Target, single-strand DNA-binding protein from Actinopolymorpha: MTDSDAQKPPVSCPAHRNEVTLVGRVSAPATRRELPSGSAVVSLRLVVQRDPKTLPPRSAVVDTIECASWSAECHAEMERWSSGDIVEVVGALRRRFRRGESGPISRYEVEAARARLLVAKEAVSAGRTSA

Starting antibody Fv, with heavy (HC) and light (LC) chains each numbered sequentially: VH: EVQLVESGGGLVKPGGSLRLSCAASGFTLSNDYMSWVRQTPEKRLEWVATILVSFGLIYFPDSVQGRFTISRDNAKNSLYLQMNSLRAEDTAVYYCARYGLSLFKSDNPSWGQGTTVTVSS VL: DIVMTQTPLSLSVTPGQPASISCKSSQSPVYRKGVTYYNWYLQKPGQSPQLLIYLDSKRASGVPDRFSGSGSGTDFTLKISRVEAEDVGVYYCLQWSPTSQTFGGGTKVEIK

Backbone model:
């Protein structure tokens, strides 16, 4: 029974993919929140400039993107960052739900798997802008 | 396939000028640090200039500050090093280097093949 | 500002034997304020430099595991567990930050 199905070529299905890489400016120092379970989440916002050459008129020039991490390695790194630092975050786009006044509200954030400092704010101040 | 190709080197008298080019292919100039590094005849490596392309931030060592400038042309996917008031000690092979700061990707940083600048009377 | 002292200047190694190259920085690579990194490069004869080690100890893509980097404070070491003929060339250390890049003077590695 159904041996004929076993001879059909399998339909290949590509692996699911959810990977985000951000490079941007830290808006404010990270905040840490501990849950009753003993787990911790570290959160911050990155300001990411849009390409000025492709911006439509009267559009936003930046995106402010929520980032959070549950990883102890990322916690230590992200908690060292200061406002104005330029950083890289690699992770996944996550949808979060929370209770709003009129029902559930969803928000998106990047869950960081890896994080590092690219340019300390002091070095940003020392740099010159290109002509 | 990622490539960096330098050009614009040559023989120039002291006080002269040259413009070096670095053409990138296989990637779009991005958030990586792009640098110019030179190798002297004595085989020493010396940093010359860096640009963090996405932010337009530019850095030079004191030895070339005020004499060299760096710019980009996004349409040609290229970086340029304008060298003015050249001196004999600027004689070197000039490399364009990509310092892939995204250390979480498998891409290696790339160096071009170099272009030779000779400053001589 | 930063001085990188690389030793030895040259190294003659029997094939299959280990090799070790040292760099000492005049400044500690302190986290924060200028955040600094260490890289190691190999320039084979007639080629441009190629990255071996970044972030002090991470191997670049395609680099054999016989290469390893380590460091503590201002002292950084590149080790080759078994030198092969293809490892001949000049090795350079680099201490770098967005505002400064300083190379060591180089170590020429040859086969005996």
């Amino acid at each position: 029974m159904t041996d004929s199905d076993a001879q059909k070529p399998p339909v290949s299905c590509p692996a699911h993919r959810n990977e985000v890489t951000l490079v941007g400016r830290v808006s404010a120092p990270a905040t840490r929140r501990e849950l009753p379970s003993g787990s911790a989440v570290v959160s911050l916002r990155l300001v990411v400039q849009r390409d000025p050459k492709t911006l439509p008129p009267r559009s936003a020039v930046v995106d402010t993107i929520e980032c959070a991490s549950w990883s102890a390695e990322c916690h230590a790194e992200m908690e060292r960052w200061s406002s104005g630092d330029i950083v890289e975050v690699v992770g996944a786009l996550r949808r979060r739900f929370r209770r709003g006044e009129s029902g559930p509200i969803s928000r998106y954030e990047v869950e960081a798997a890896r994080a590092r400092l690219l340019v300390a704010k002091e070095a940003v101040s020392a740099g010159r802008t290109s002509a | 396939e990622v490539q960096l190709v330098e050009s614009g080197g040559g023989l120039v008298k002291p006080g002269g000028s040259l413009r070096l080019s670095c053409a990138a292919s296989g990637f779009t100039l991005s958030n990586d640090y792009m640098s110019w590094v030179r190798q002297t005849p004595e085989k020493r490596l010396e940093w010359v200039a860096t640009i963090l392309v996405s932010f337009g931030l530019i850095y030079f060592p004191d030895s070339v500050q005020g004499r060299f400038t760096i710019s980009r042309d996004n349409a040609k996917n290229s970086l340029y090093l304008q060298m003015n008031s050249l001196r004999a000690e600027d004689t070197a092979v000039y490399y364009c280097a990509r310092y892939g700061l995204s250390l979480f990707k498998s891409d290696n940083p790339s160096w071009g093949q170099g272009t030779t600048v000779t400053v001589s009377s | 500002d930063i001085v990188m002292t690389q030793t030895p200047l040259s190294l003659s190694v029997t094939p299959g034997q280990p090799a070790s190259i040292s760099c000492k920085s005049s400044q500690s690579p302190v986290y924060r304020k200028g955040v600094t990194y260490y890289n190691w490069y190999l320039q084979k004869p007639g080629q441009s430099p190629q990255l071996l080690i970044y972030l002090d100890s991470k191997r670049a893509s395609g680099v054999p595991d016989r290469f390893s980097g380590s460091g503590s404070g201002t002292d950084f070491t590149l080790k080759i567990s078994r030198v092969e003929a293809e490892d001949v060339g000049v090795y350079y250390c680099l201490q770098w930050s967005p505002t400064s890049q300083t190379f060591g003077g180089g170590t020429k590695v040859e086969i005996k």

All structures and outcomes here come from computational predictions of the binding interface, not from measurements.

## Round 1

The edits are HC p.Tyr33Phe, HC p.Leu103Phe and LC p.Lys33Arg. HC Tyr33 hydrogen-bonds to the target's Leu118 backbone, HC Leu103 rests on target Arg116, and LC Lys33 has no lasting contact.

The variant is flagged as probably far tighter than the starting design and becomes the incumbent. HC Phe103 stays on Arg116, where a flat ring may suit the guanidinium group. Neither new residue at position 33 holds a contact, but LC Tyr31 gains a hydrogen bond to target Trp81. No edit can be credited alone.

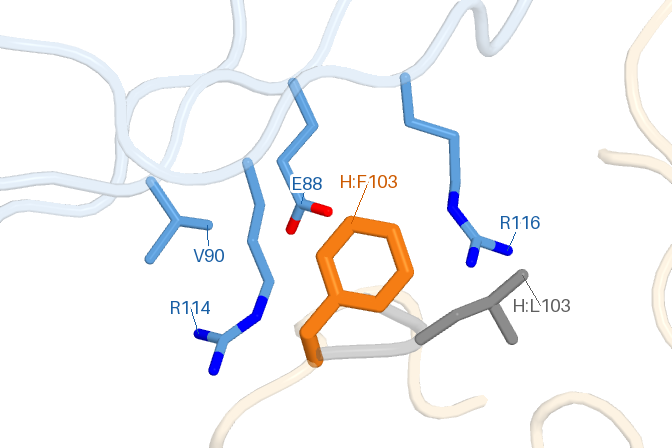
HC p.Leu103Phe near target Glu88, Val90, Arg114 and Arg116, with the old side chain gray, the new one orange and target residues blue. Each close-up shows one of several predicted models, with close polar atoms joined by dashes; the text goes by what most predictions agree on, which may be fewer bonds.

## Round 2

HC p.Phe55Glu, p.Gly56Ala and p.Ile58Phe alter CDR-H2. HC Phe55 lies against target Val23, Gly24, Arg25 and Ile86, while HC Gly56 and Ile58 pair backbone to backbone with target Ser130 and Arg128, respectively.

These edits are predicted to strongly disfavor binding, so the incumbent stays. HC Phe58 keeps its pairing, but HC Ala56 does not, and HC Glu55 only grazes target Val124. A carboxylate probably cannot replace a ring on that largely nonpolar patch.

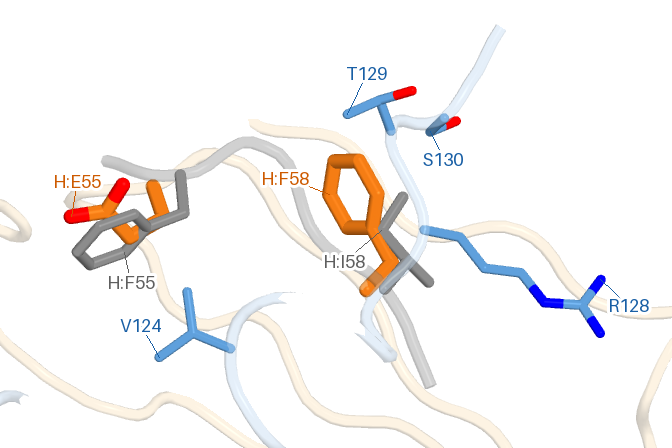
HC p.Phe55Glu and p.Ile58Phe with target Val124, Arg128, Thr129 and Ser130, the old binder overlaid on the new pose.

## Round 3

HC p.Ser30Lys replaces a serine that brushes target Asp51, and HC p.Phe104Trp enlarges a ring touching target Val90 and Arg114.

With both introduced, predicted affinity holds steady, and neither is kept. HC Lys30 forms a salt bridge with Asp51, while HC Trp104 retains only Val90. The changes may cancel, or an exposed salt bridge may be worth little.

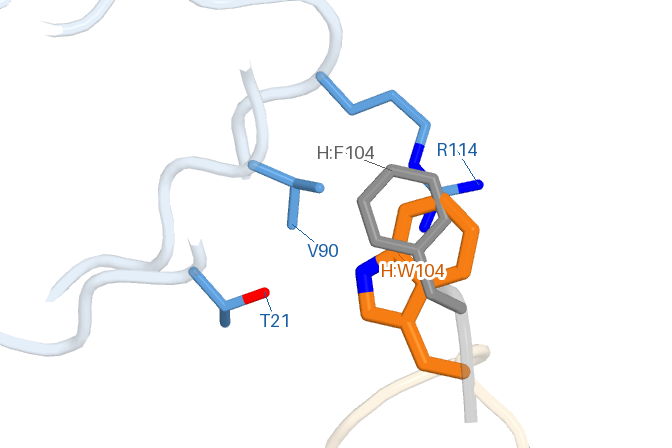
HC p.Phe104Trp beside target Thr21, Val90 and Arg114.

## Round 4

In CDR-H3, HC p.Phe104Gly removes that same ring from target Val90 and Arg114, and HC p.Ser106Asp changes a residue with no stable contact.

The pair is probably tighter than the incumbent and replaces it. Neither new residue engages the target, though HC Phe103 now reaches target Ala115. The loop may settle differently, but the contacts do not readily explain the gain.

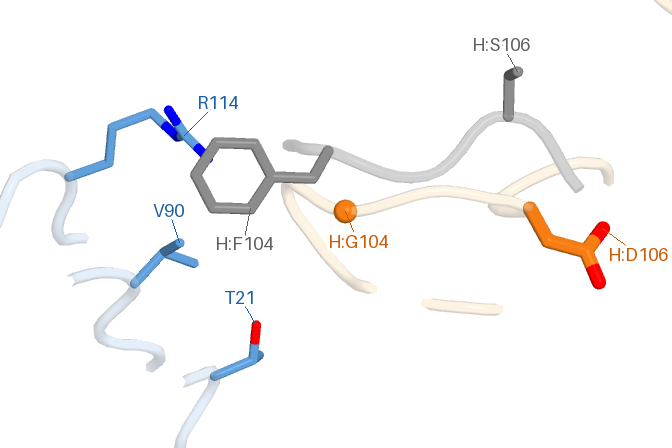
HC p.Phe104Gly and p.Ser106Asp with target Thr21, Val90 and Arg114.

## Round 5

HC p.Gly56Asp changes the glycine paired with target Ser130. LC p.Val35Arg replaces a valine that contacts target Arg116 and Leu118 and makes backbone hydrogen bonds with Leu117 and Leu118.

In the model, this combination disfavors binding and is dropped. HC Asp56 hydrogen-bonds to Ser130, but LC Arg35 holds no contact, and LC Tyr31 loses target Glu77 and Arg80. The loosening of CDR-L1 in this pose may account for the decline.

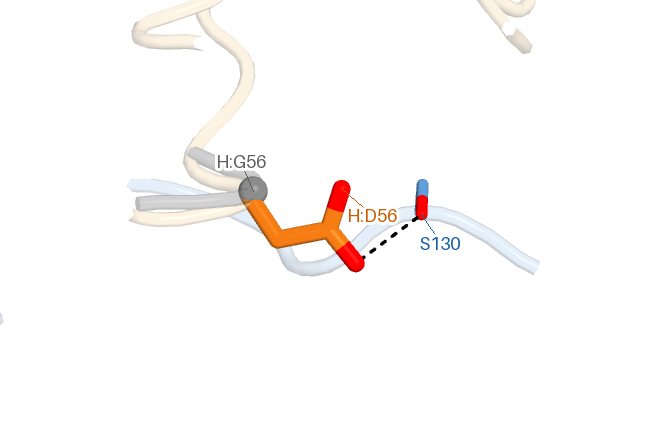
HC p.Gly56Asp next to target Ser130.

## Round 6

HC p.Gly56Asp returns with HC p.Ile58Thr, HC p.Gly104Phe and LC p.Tyr37Glu. HC Gly56 pairs with target Ser130, and HC Ile58 with Arg128 while leaning on Ser130. HC Gly104 and LC Tyr37 make no steady contact.

Computed affinity rises, and all four enter the incumbent. HC Asp56 bonds to Ser130, HC Thr58 adds a hydrogen bond to the Arg128 backbone, and HC Phe104 regains target Arg114. LC Glu37 remains unengaged. Framework residues HC Ile70 and Ser71 now meet target Ala131, suggesting that small polar side chains help seat the target's tail.

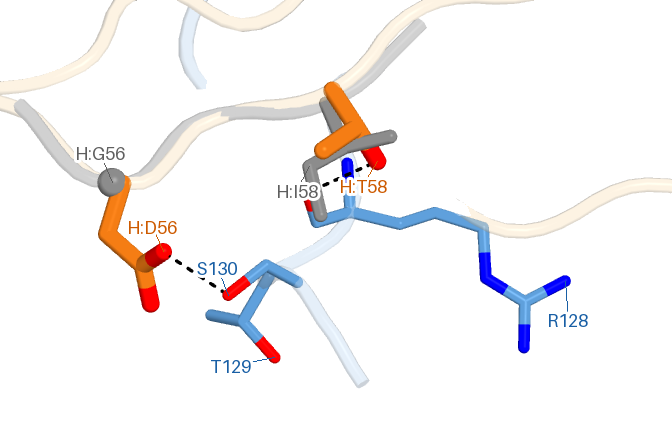
HC p.Ile58Thr and p.Gly56Asp along target Arg128, Thr129 and Ser130.

## Round 7

HC p.Leu101Tyr changes a leucine resting on target Val23, and LC p.Leu55Met changes one that skims target Arg116.

The variant is probably indistinguishable from the incumbent, which stays. Both new residues repeat the old contacts, so the extra ring at HC 101 seems tolerated without adding anything.

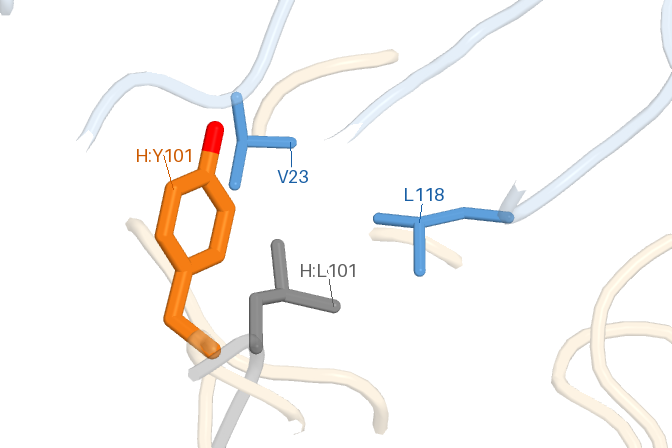
HC p.Leu101Tyr near target Val23 and Leu118.

## Round 8

HC p.Tyr59Asp and p.Phe103Ser swap aromatics for small polar residues. HC Tyr59 bonds to the target's Ala123 backbone and contacts Ala123 and Gly127. HC Phe103 sits against target Glu88 and Arg116, its backbone bonding to Glu88.

The edits are expected to disfavor binding heavily and are discarded. The variant cannot be placed on the target with confidence, so its contacts are unknown. Losing both broad packing surfaces is a plausible cause.

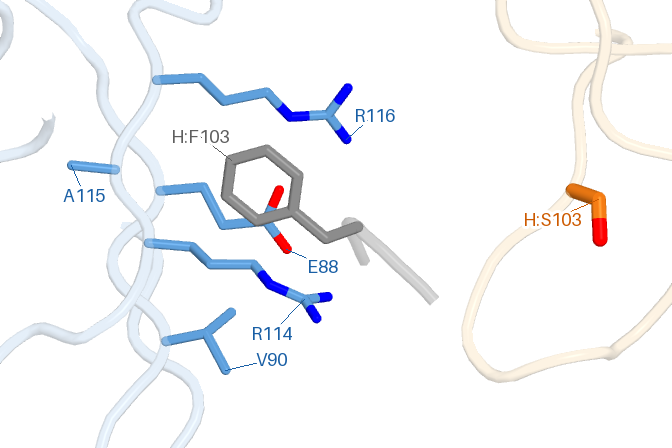
HC p.Phe103Ser, overlaid on the earlier pose, with target Glu88, Val90, Arg114, Ala115 and Arg116.

## Round 9

HC p.Asp56Glu lengthens the side chain bonded to target Ser130. HC p.Ser102Val replaces a serine lightly touching target Glu88 and Arg116.

Predicted affinity falls, and the incumbent stands. HC Val102 contacts Arg116 and Leu118 and bonds to Glu88 through its backbone. HC Glu56 holds Ser130 only through its backbone, and the contacts with target Gly127 (from HC Leu57) and Ala131 disappear. The longer acid may fit the tail less well.

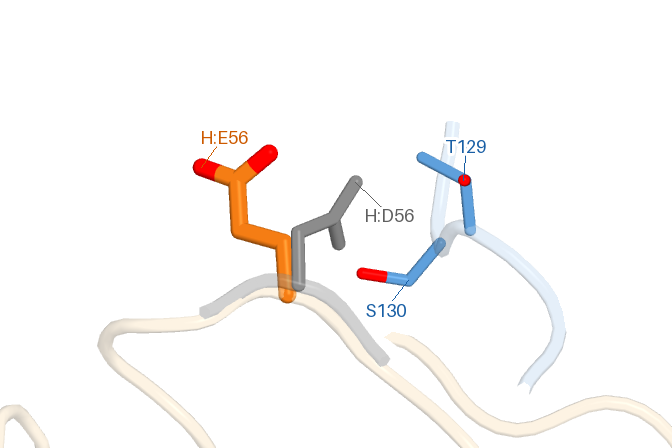
HC p.Asp56Glu beside target Thr129 and Ser130.

## Round 10

HC p.Leu29Gly and p.Ser30Gly strip side chains from CDR-H1. HC Leu29 grazes target Lys53, and HC Ser30 has no lasting partner.

The modelled result is probably no different from the incumbent and is not adopted. Neither glycine engages the target, consistent with this stretch contributing little.

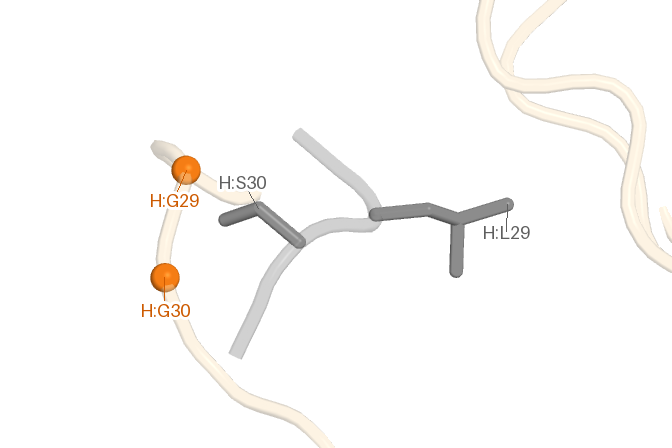
HC p.Leu29Gly and p.Ser30Gly, the old binder overlaid on the new pose, with no target residue close enough to draw.

## Round 11

HC p.Leu52Ile accompanies LC p.Val35Arg. HC Leu52 just reaches target Val119, while LC Val35 contacts target Arg116 and Leu118 and pairs with the Leu117 and Leu118 backbone.

Together they favor binding in the prediction and give a new incumbent. HC Ile52 settles onto Val119, perhaps through its different branching, as LC Pro98 and Thr99 leave it. HC Phe104 gains a backbone bond to target Glu88. Unlike in round 5, LC Arg35 keeps the packing and pairing with Leu118, so its effect seems to depend on context.

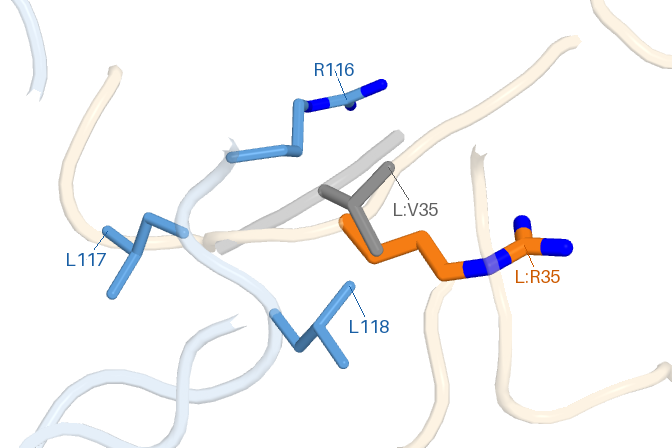
LC p.Val35Arg alongside target Arg116, Leu117 and Leu118.

## Round 12

LC p.Tyr31Ser removes a ring that hydrogen-bonds to target Glu77 and Trp81 and lies against Glu77, Arg80 and Leu117. LC p.Arg35Lys changes the residue on target Leu118.

The variant is flagged as probably looser, leaving the incumbent in place. LC Lys35 preserves the Leu118 contacts, and LC Arg33 takes over LC Arg32's salt bridges to target Asp85 and Glu122. LC Ser31 loses its hold, probably being too short to span the tyrosine's site.

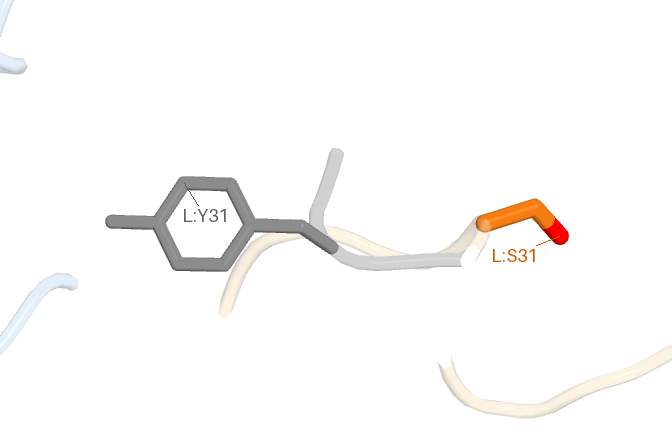
LC p.Tyr31Ser, the old binder overlaid on the new pose, with no target residue within drawing range.

## Round 13

The edits are HC p.Thr28Ser, HC p.Ser54Tyr, LC p.Tyr31Val and LC p.Arg32Tyr. HC Thr28 and Ser54 brush target Lys53 and Gln49, respectively. LC Tyr31 occupies the target's Glu77 and Trp81 site, and LC Arg32 bridges target Asp85 and Glu122.

This set is predicted to disfavor binding sharply and is not kept. HC Tyr54 gains packing and a hydrogen bond at Gln49, but the other three new residues hold no contact. LC Arg33 picks up Asp85, which apparently cannot make up for the lost ring and charge.

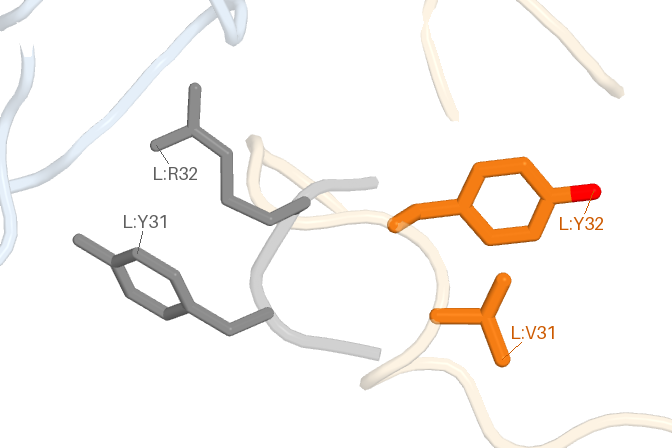
LC p.Arg32Tyr and p.Tyr31Val, the old binder overlaid on the new pose, with no target residue near enough to show.

## Round 14

HC p.Phe55Ala comes with HC p.Thr58Glu and LC p.Arg33Leu. HC Phe55 covers target Val23, Arg25 and Ile86, HC Thr58 bonds to the Arg128 backbone, and LC Arg33 skims target Leu118.

Computed affinity falls steeply, so the incumbent remains. HC Ala55 leaves its patch, and LC Leu33 still only skims Leu118. HC Glu58 keeps the backbone pairing without threonine's extra bond, and target Ala131 is released. As in round 2, losing the HC Phe55 ring is a likely contributor.

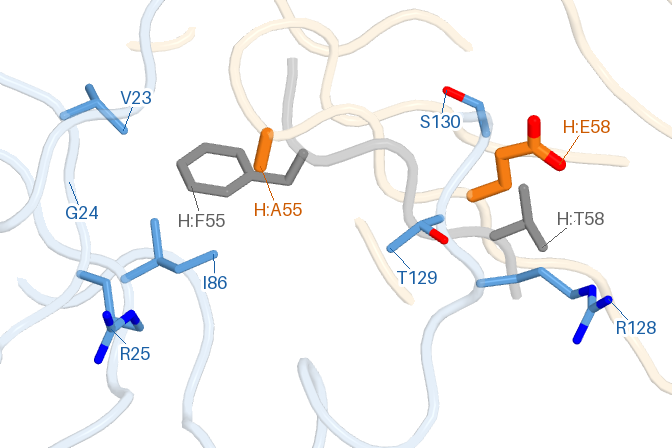
HC p.Thr58Glu and p.Phe55Ala with target Val23, Gly24, Arg25, Ile86 and Arg128 to Ser130.

## Round 15

HC p.Asn108Gly changes a residue with no steady contact, and LC p.Arg35Val restores the original residue beside target Leu118.

The pair is probably looser than the incumbent and is dropped. LC Val35 recovers target Arg116 and Leu117, yet HC Ile52 loses target Val119 and HC Leu101 loses Leu118. HC Gly108 stays unengaged but might make CDR-H3 more flexible, so the decline need not come from the valine.

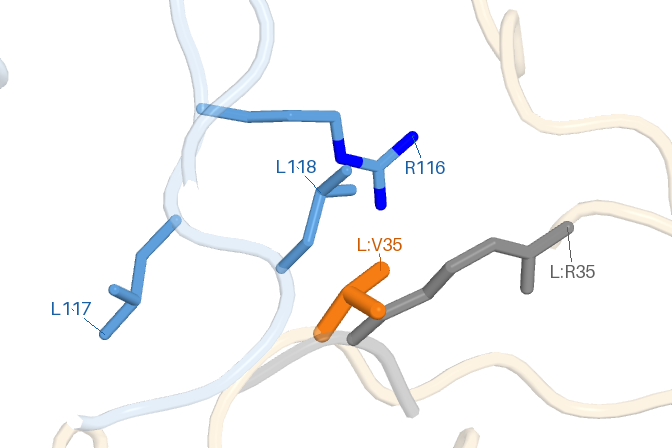
LC p.Arg35Val alongside target Arg116, Leu117 and Leu118.

## Round 16

The edits are HC p.Phe33Leu, HC p.Ser102Thr, LC p.Gly34Phe and LC p.Pro98Arg. HC Phe33 and LC Pro98 graze target Val119, LC Gly34 grazes Leu117 and Leu118, and HC Ser102 hydrogen-bonds to target Glu88.

The combination strongly disfavors predicted binding and is set aside. No reliable pose emerges, so the cause is uncertain. Bulky replacements for glycine and proline could crowd the target strand or reshape the LC loops.

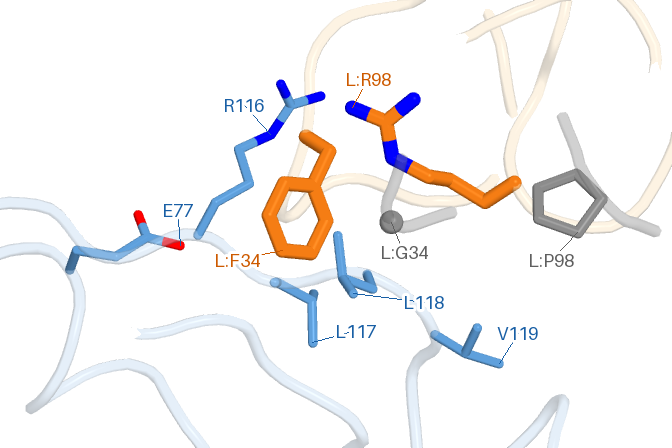
LC p.Gly34Phe and p.Pro98Arg, overlaid on the earlier pose, with target Glu77 and Arg116 to Val119.

## The final design

The round 11 design is the best overall, with a confidently modelled interface and far stronger predicted binding than the start. It carries HC p.Tyr33Phe, p.Leu52Ile, p.Gly56Asp, p.Ile58Thr, p.Leu103Phe and p.Ser106Asp, plus LC p.Lys33Arg, p.Val35Arg and p.Tyr37Glu.

Its sequence: VH: EVQLVESGGGLVKPGGSLRLSCAASGFTLSNDFMSWVRQTPEKRLEWVATIIVSFDLTYFPDSVQGRFTISRDNAKNSLYLQMNSLRAEDTAVYYCARYGLSFFKDDNPSWGQGTTVTVSS VL: DIVMTQTPLSLSVTPGQPASISCKSSQSPVYRRGRTEYNWYLQKPGQSPQLLIYLDSKRASGVPDRFSGSGSGTDFTLKISRVEAEDVGVYYCLQWSPTSQTFGGGTKVEIK

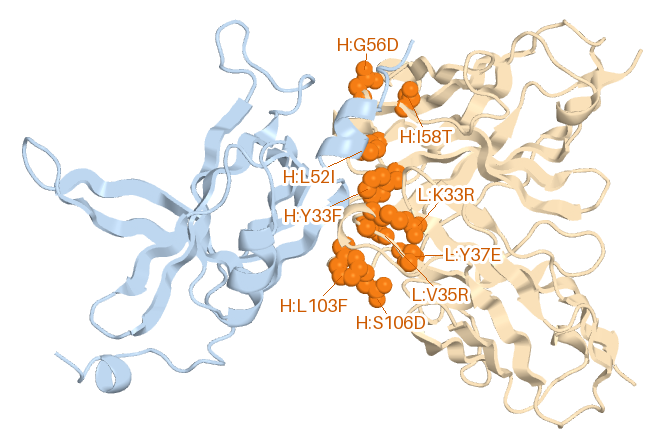
The final complex, with the target pale blue, the binder pale orange and side chains that differ from the start as orange spheres.

## What this target wants

The predictions favor aromatics at HC 55 against target Val23, Arg25 and Ile86, at HC 59 against Ala123 and Gly127, and at HC 103 against Arg116. They also favor LC Tyr31 at target Glu77 and Trp81, and a positive charge at LC 32 facing Asp85 and Glu122.

The target's tail appears to prefer backbone pairing supported by short polar side chains, HC Asp56 and Thr58. HC Ile52 and LC Arg35 are favored together at target Val119 and Leu118. HC 29, 30, 101 and 104 look more tolerant.

The predictions argue against small or acidic replacements for those key aromatics, longer acids at HC 56 or 58, and, tentatively, bulk at LC 34 and 98. Because every round combines edits, each single-position preference remains an inference.